Client: This site on a DNA-binding protein from Enterobacterales mixes greasy helical side chains with charges of both signs. How can an antibody cover the former without leaving the latter unpaired?

The target: MNIDIDSFALYIGVKAEYLAMLYRATCELEGLPLPKRNRHGKVKMSEVLIFKQHFEDKTKNINENKTLS

The starting Fv: VH: QVQLVQSGAEVKKPGASVKVSCKASGYTFTDYLMHWVRQAPGQGLEWMGYIYVKAGEASYHQNFKDRVTMTRDTSISTAYMELSRLRSDDTAVYYCARSLGSNLGDYLFGIWGQGTTVTVSS VL: DIVMSQSPSSLSASVGDRVTITCKSSQSLLFIYVNKNYLAWYQQKPGKSPKLLIYQASTRASGVPDRFSGSGSGTDFTLTISSLQPEDFATYYCQQDYDSVTFGQGTKLEIK

Co-folded model of the target and the binder:
């Protein structure tokens, strides 16, 4: 099953526009490689689920160290 | 100490351009987004867009995308916002603001510059 | 753009009062897959930059006094100041970052 970038963004809790910007720039989010898009700009749901788990783990650590400076 | 220091006040005529600088210190400049937010006199806050400092890739709110350019110079830890074809209703205080953390899943403004007043009058 | 509507536009209150400011969004700010509301509150004093008070609807930013609290989910959100202090004279803004960024019009709090 393939999903569009807007759905991927919603699923991981980031802005669709920001995610689109990352695909134009580094193809990474917080150092994690983004799932590859197919020729229609969609991503495999299986890869999204794996990415989500890694992103939640990394975001949890970032939030634990987050400070206002 | 994390700090954002902006360039001084500007007075411009309609049709001109303005370029505001925002010098960052006390953190790794390339690890965060830099946002720009403006506030007209007596009005609320209006988000203009951001630059992803690491890559130099900008994203603009629809209302500004034809007139705004956001850039940065990583060698001096400075972000820039340039607004062209100025109108009287562009009179505002312009703020740079760093995201709260390096996590890019939310746009939260934890650190703000002091603001730059831009006055556009004939 | 998601419209953020605050009420009241302004209010006056005495030191020690409990103050409630509301914010309504034109669509839900809840990212259900991560169970987070993308709503923040800022305080701005005259001539100063805004200051982040609350993010994700209810998480208090570092250094913000315990008297400030946020609540709500979906489209309806509340900022509460449990015991108003003289330094709380300011304008308060809600902000969504669910899609793009928009701010409420502000609520001006005057202290007698």
């Amino acid at each position: 099953m393939n999903i569009d970038i807007d759905s991927f963004a919603l699923y991981i809790g980031v802005k669709a526009e920001y995610l689109a910007m990352l695909y134009r720039a580094t193809c990474e989010l917080e150092g994690l490689p983004l799932p590859k898009r197919n020729r229609h700009g969609k991503v495999k749901m299986s890869e999204v689920l794996i990415f989500k788990q890694h992103f939640e783990d990394k975001t949890k650590n970032i939030n634990e160290n987050k400070t206002l400076s | 100490q994390v700090q954002l220091v902006q360039s001084g006040a500007e007075v411009k005529k309609p049709g001109a351009s303005v370029k505001v600088s925002c010098k960052a210190s006390g953190y790794t400049f390339t690890d965060y987004l830099m946002h720009w937010v403006r506030q007209a006199p007596g009005q609320g806050l209006e988000w203009m867009g951001y630059i992803y400092v690491k890559a130099g890739e900008a994203s603009y709110h629809q209302n500004f995308k034809d007139r705004v350019t956001m850039t940065r110079d990583t060698s001096i830890s400075t972000a820039y916002m340039e607004l062209s074809r100025l109108r009287s209703d562009d009179t505002a205080v312009y703020y740079c603001a760093r995201s709260l953390g390096s996590n890019l899943g939310d746009y939260l403004f934890g650190i703000w510059g002091q603001g730059t007043t831009v006055t556009v009058s004939s | 753009d998601i419209v953020m509507s605050q009420s009241p536009s302004s209010l006056s209150a005495s030191v020690g009062d409990r103050v409630t400011i509301t914010c309504k969004s034109s669509q839900s700010l809840l990212f259900i897959y991560v169970n987070k509301n993308y709503l923040a509150w800022y305080q701005q004093k005259p001539g100063k930059s805004p200051k982040l008070l609350i993010y994700q609807a209810s998480t208090r930013a570092s250094g913000v006094p315990d008297r400030f609290s946020g609540s709500g989910s979906g489209t309806d959100f509340t900022l509460t100041i449990s015991s108003l202090q003289p330094e709380d004279f300011a304008t308060y803004y809600c902000q969504q970052d669910y899609d793009s960024v928009t701010f409420g019009q502000g609520t001006k709090l005057e202290i007698k």

Consultant: We can compare variants, numbering each chain sequentially. All structures and outcomes here come from a computational model, so they are plausible but unverified by measurement.

Client: What about heavy-chain E57W with I111H? E57 rests against target M21 and A25 and forms a salt bridge with R24; I111 grazes target S69.

Consultant: The pair is predicted to be severely damaging, with no reliable pose. Trading a charge partner for a bulky ring may be responsible, but the replacements aren't tested separately.

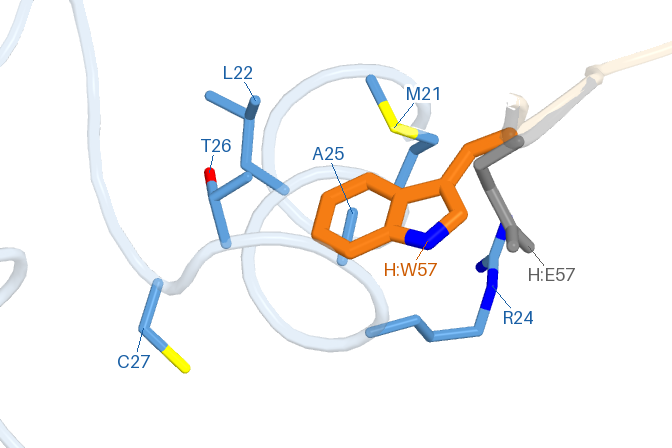
Heavy-chain E57W on the parent's pose near target M21, R24 and A25, with the old side chain gray, the new orange and target residues blue. Each close-up shows one of several predicted models, with close polar atoms joined by dashes; the text counts only contacts that most of the models share.

Client: And light-chain A61I with D97N? A61 has no consistent contact, while D97 meets target K15 through packing, a salt bridge and a backbone hydrogen bond.

Consultant: A large predicted loss, and the antibody's placement becomes uncertain. Neutral asparagine cannot balance the lysine's charge, a plausible cause, though A61I may contribute.

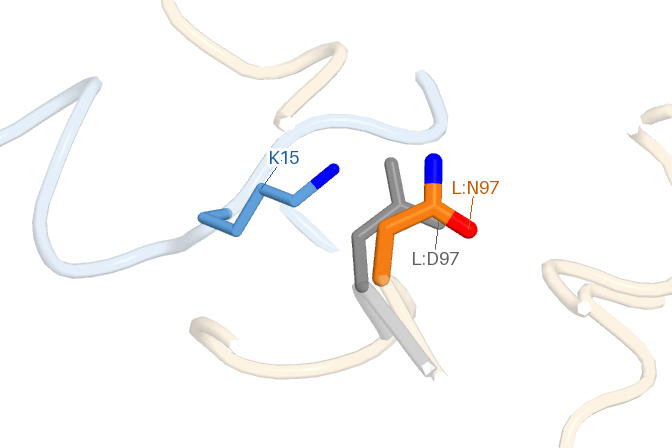
Light-chain D97N on the parent's pose, beside target K15.

Client: Heavy-chain N103 has a backbone hydrogen bond with target E30. What does N103F do?

Consultant: It is inferior by the score and yields no dependable pose. A backbone bond needs no particular side chain, so perhaps the ring fits poorly or reshapes CDR-H3.

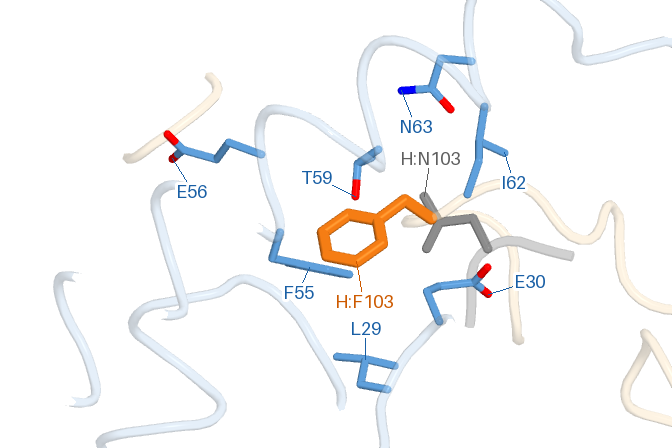
Heavy-chain N103F on the parent's pose, near target E30, F55 and I62.

Client: Suppose heavy-chain N103S comes with heavy-chain S102F and light-chain V34M. S102 skims target E30 and I62, and V34 sits against target I12 and G13.

Consultant: That is predicted to be damaging. With three replacements and no trustworthy geometry, the cause stays open. The starting design remains the parent sequence.

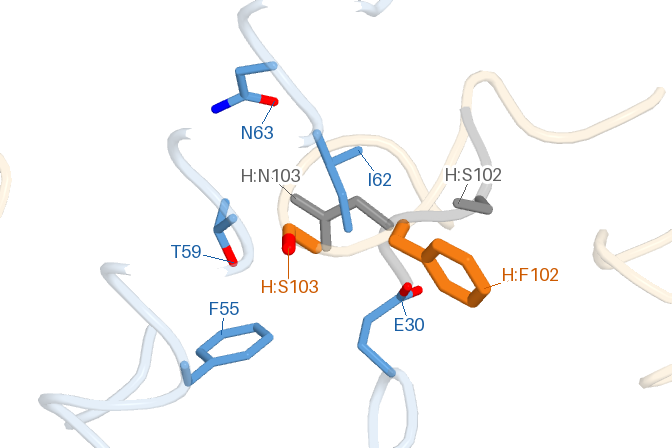
Heavy-chain N103S and S102F on the parent's pose, near target E30, F55 and I62.

Client: How about heavy-chain L100K and S102R, in CDR-H3? L100 lies against target K66 and L68, and S102 has those faint contacts.

Consultant: This variant is superior by the score and becomes the parent sequence. K100 only brushes target S69, and R102 target K66. Heavy-chain Y52 gains packing with target A25, while heavy-chain L104 loses its backbone bond to target E30. These contacts don't readily explain the gain.

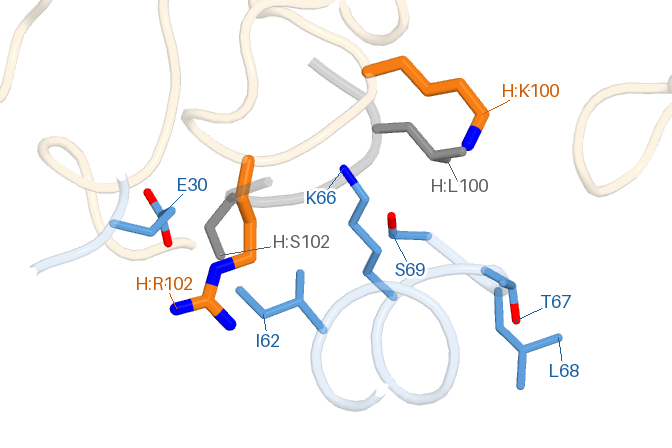
Heavy-chain L100K and S102R near target E30, I62, K66, L68 and S69.

Client: Heavy-chain L33, in CDR-H1, leans on target Y18. What happens with L33V?

Consultant: It is far inferior by the score. Valine hardly reaches Y18, and light-chain F31 loses its packing with target G13. Being hydrophobic is apparently insufficient here; leucine's length seems to matter.

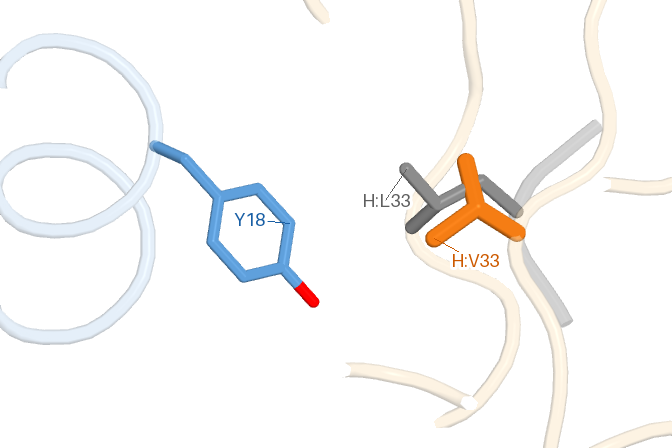
Heavy-chain L33V beside target Y18.

Client: Take heavy-chain Y52R with light-chain D97E. Y52 covers target M21, L22 and A25, and D97 pairs with target K15.

Consultant: The predicted loss is large, and no pose is convincing. Arginine brings charge to a nonpolar patch, while glutamate keeps its charge but may overshoot the lysine. Either could be responsible.

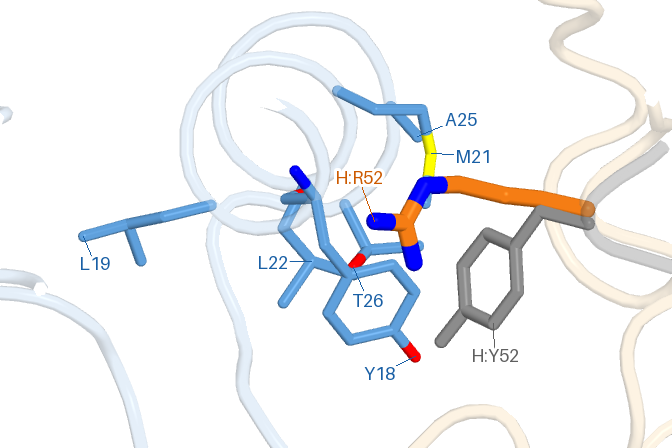
Heavy-chain Y52R on the parent's pose, near target M21, L22 and A25.

Client: What of heavy-chain Y52F and L104R with light-chain F31N? Y52 covers that same patch, L104 contacts target E30 and F55, and F31 contacts target L10 and G13.

Consultant: Together they are predicted to be advantageous, and all enter the parent sequence. F52 keeps the patch and adds target T26. R104 adds packing and a hydrogen bond with target T59, and N31 bonds to the backbone of target L10. Heavy-chain E57 loses its packing with target A25. Broader ring packing or the new bonds might help, but this variant alone cannot assign credit.

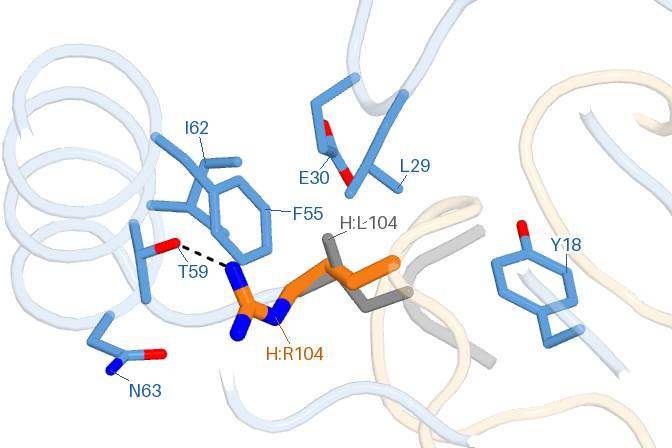
Heavy-chain L104R near target E30, F55 and T59.

Client: And heavy-chain G105E with light-chain Y98R? G105 makes a backbone hydrogen bond with target K15; Y98 grazes target L10 and K15.

Consultant: They are predicted to be highly damaging. E105 lacks that bond and makes only glancing contacts, while R98 stays peripheral. Heavy-chain F52 loses target A25 and T26, and heavy-chain N103 loses a backbone bond with target Y18. Glycine probably lets the loop approach closely, though its effect isn't isolated.

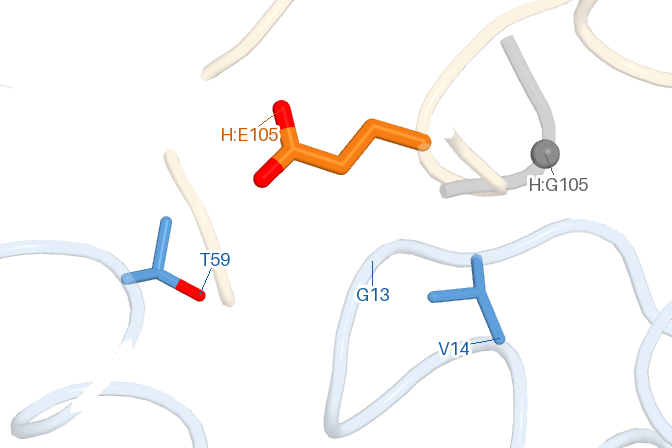
Heavy-chain G105E near target G13, V14 and T59, with the parent laid onto the variant's pose.

Client: Consider heavy-chain G26A and Y32E with light-chain Y38H. Only Y38 has a steady contact, a hydrogen bond to the backbone of target G13.

Consultant: The combination is inferior by the score. H38 merely skims target K15, and the pose shifts. Heavy-chain Y50 loses its bond to target E17 and its packing with Y18, although heavy-chain R102 gains a salt bridge with target E30. Histidine may be too short to reach G13, but the CDR-H1 replacements could act indirectly.

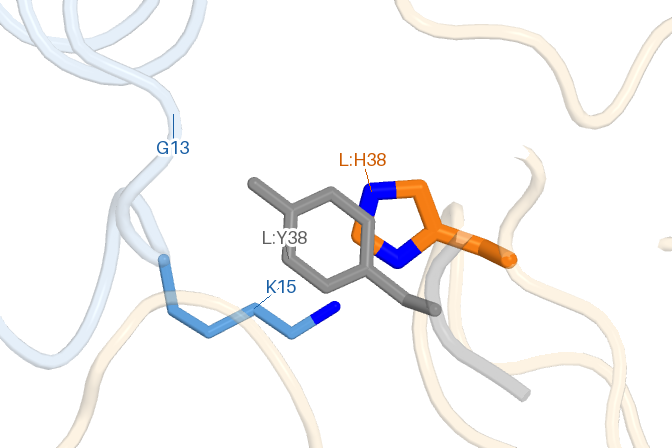
Light-chain Y38H near target G13 and K15.

Client: Light-chain Y33 rests on target L10 and Y11 and has a backbone bond with K52. How does Y33N fare?

Consultant: It is predicted to be tolerated, ranking about level, so the parent sequence stays. Only the packing with Y11 remains, which suggests the ring's other contacts add little.

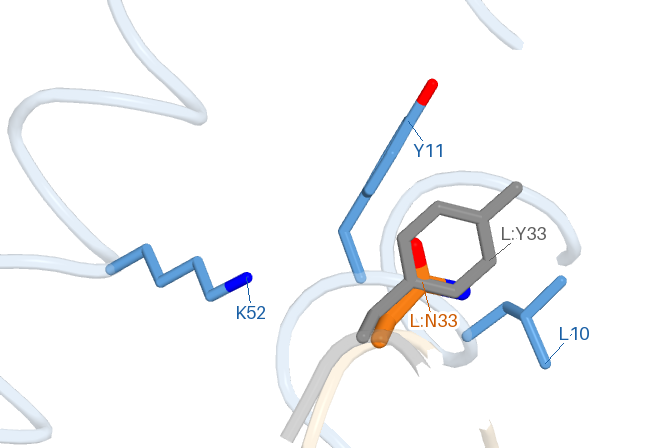
Light-chain Y33N near target L10, Y11 and K52.

Client: What about heavy-chain E57I and A58D, in CDR-H2? E57 touches target M21 and pairs with R24; A58 has no regular partner.

Consultant: A large predicted loss. I57 still meets M21 but forfeits the salt bridge, and D58 finds no steady contact. Like the E57W variant, this points to a need for the acid, though both carry a second replacement.

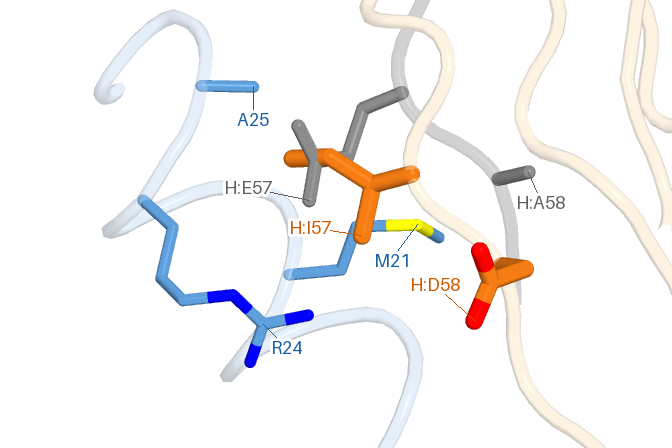
Heavy-chain E57I and A58D near target M21, R24 and A25.

Client: Heavy-chain R104 lies against target E30, F55 and T59, hydrogen-bonding to the threonine. What if R104L restores leucine?

Consultant: That brings a predicted gain and is carried forward. L104 contacts target E30 and I62, while heavy-chain R102 gains a salt bridge with E30 and heavy-chain N103 packs against it. Leucine may let its neighbors settle around that glutamate. This also implies that the earlier gain comes from heavy-chain Y52F, light-chain F31N or both.

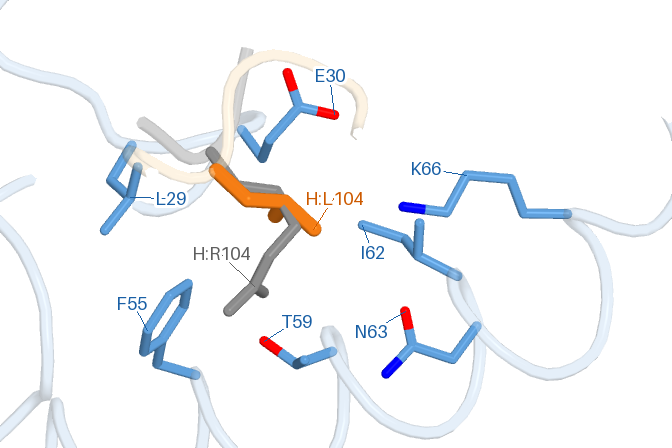
Heavy-chain R104L near target E30, F55, T59 and I62.

Client: And heavy-chain N103H? N103 now has that E30 packing and a backbone bond with target Y18.

Consultant: It is inferior by the score. The backbone bond survives but the E30 packing goes, while heavy-chain L104 picks up target F55. Alongside the phenylalanine variant and, less cleanly, the serine one, this suggests asparagine's particular size and polarity suit the position.

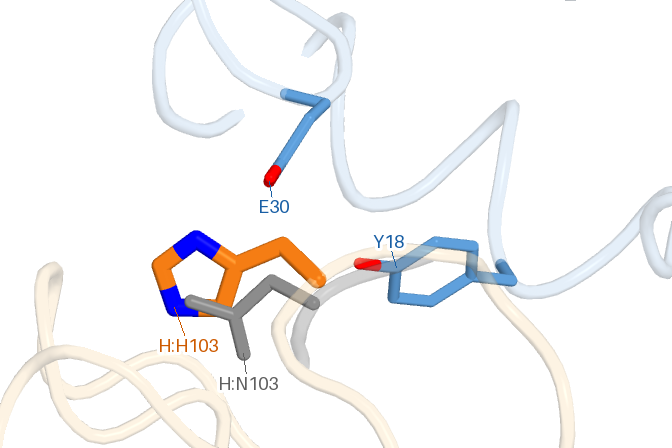
Heavy-chain N103H near target Y18 and E30.

Client: Heavy-chain Y107 nestles against target K15 and Y18 and hydrogen-bonds to E17. What does Y107L do?

Consultant: It is predicted to be severely damaging, leaving no credible pose. Leucine has neither the flat ring nor the hydroxyl, and tyrosine probably uses both on this mixed surface.

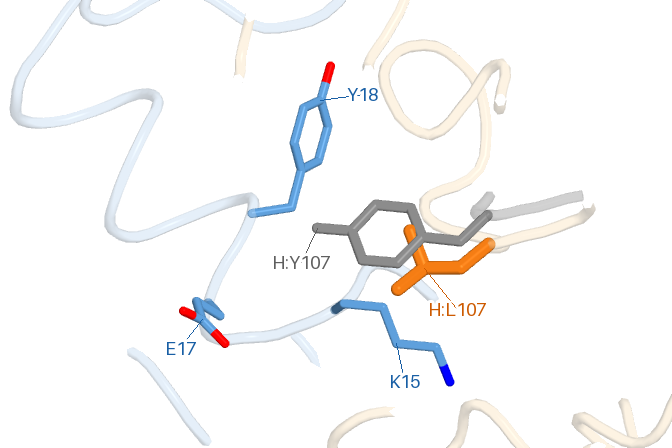
Heavy-chain Y107L on the parent's pose, near target K15, E17 and Y18.

Client: Which design comes out best overall?

Consultant: The one carrying heavy-chain Y52F, L100K and S102R with light-chain F31N. It is far superior to the start by the score, and its interface is confidently predicted.

Its sequence: VH: QVQLVQSGAEVKKPGASVKVSCKASGYTFTDYLMHWVRQAPGQGLEWMGYIFVKAGEASYHQNFKDRVTMTRDTSISTAYMELSRLRSDDTAVYYCARSKGRNLGDYLFGIWGQGTTVTVSS VL: DIVMSQSPSSLSASVGDRVTITCKSSQSLLNIYVNKNYLAWYQQKPGKSPKLLIYQASTRASGVPDRFSGSGSGTDFTLTISSLQPEDFATYYCQQDYDSVTFGQGTKLEIK

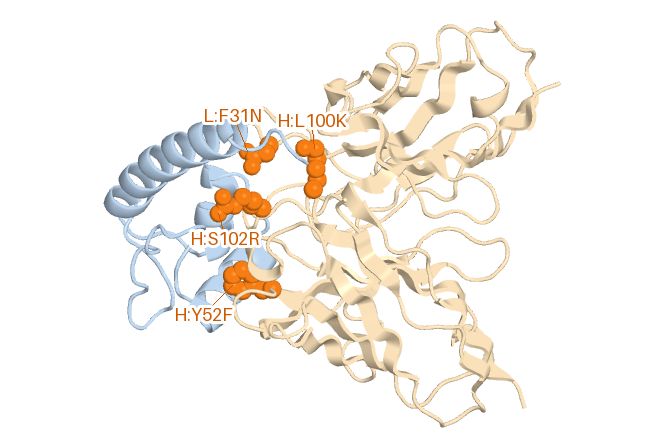
The final complex, with the target pale blue, the antibody pale orange and side chains that differ from the start as orange spheres.

Client: So what does this target want from a binder?

Consultant: The predictions favor nonpolar packing on the helix bearing target Y18, M21 and L22, with partners for the surrounding charges. Single replacements give the clearest evidence, all at heavy-chain positions: leucine at 33 to reach Y18, tyrosine at 107 for target K15, E17 and Y18, and asparagine at 103 and leucine at 104 beside target E30.

Combined replacements more tentatively favor an aromatic ring at heavy-chain 52, glutamate at heavy-chain 57 for target R24, aspartate at light-chain 97 for target K15, and the basic pair at heavy-chain 100 and 102. They also support keeping the backbone hydrogen bonds involving heavy-chain G105 and light-chain Y38. Light-chain 33 appears more permissive.

The predictions argue against shortening the side chains that meet target Y18, removing those acids, putting charge on the target's M21 and L22 patch, or adding bulk at heavy-chain 103 or 105.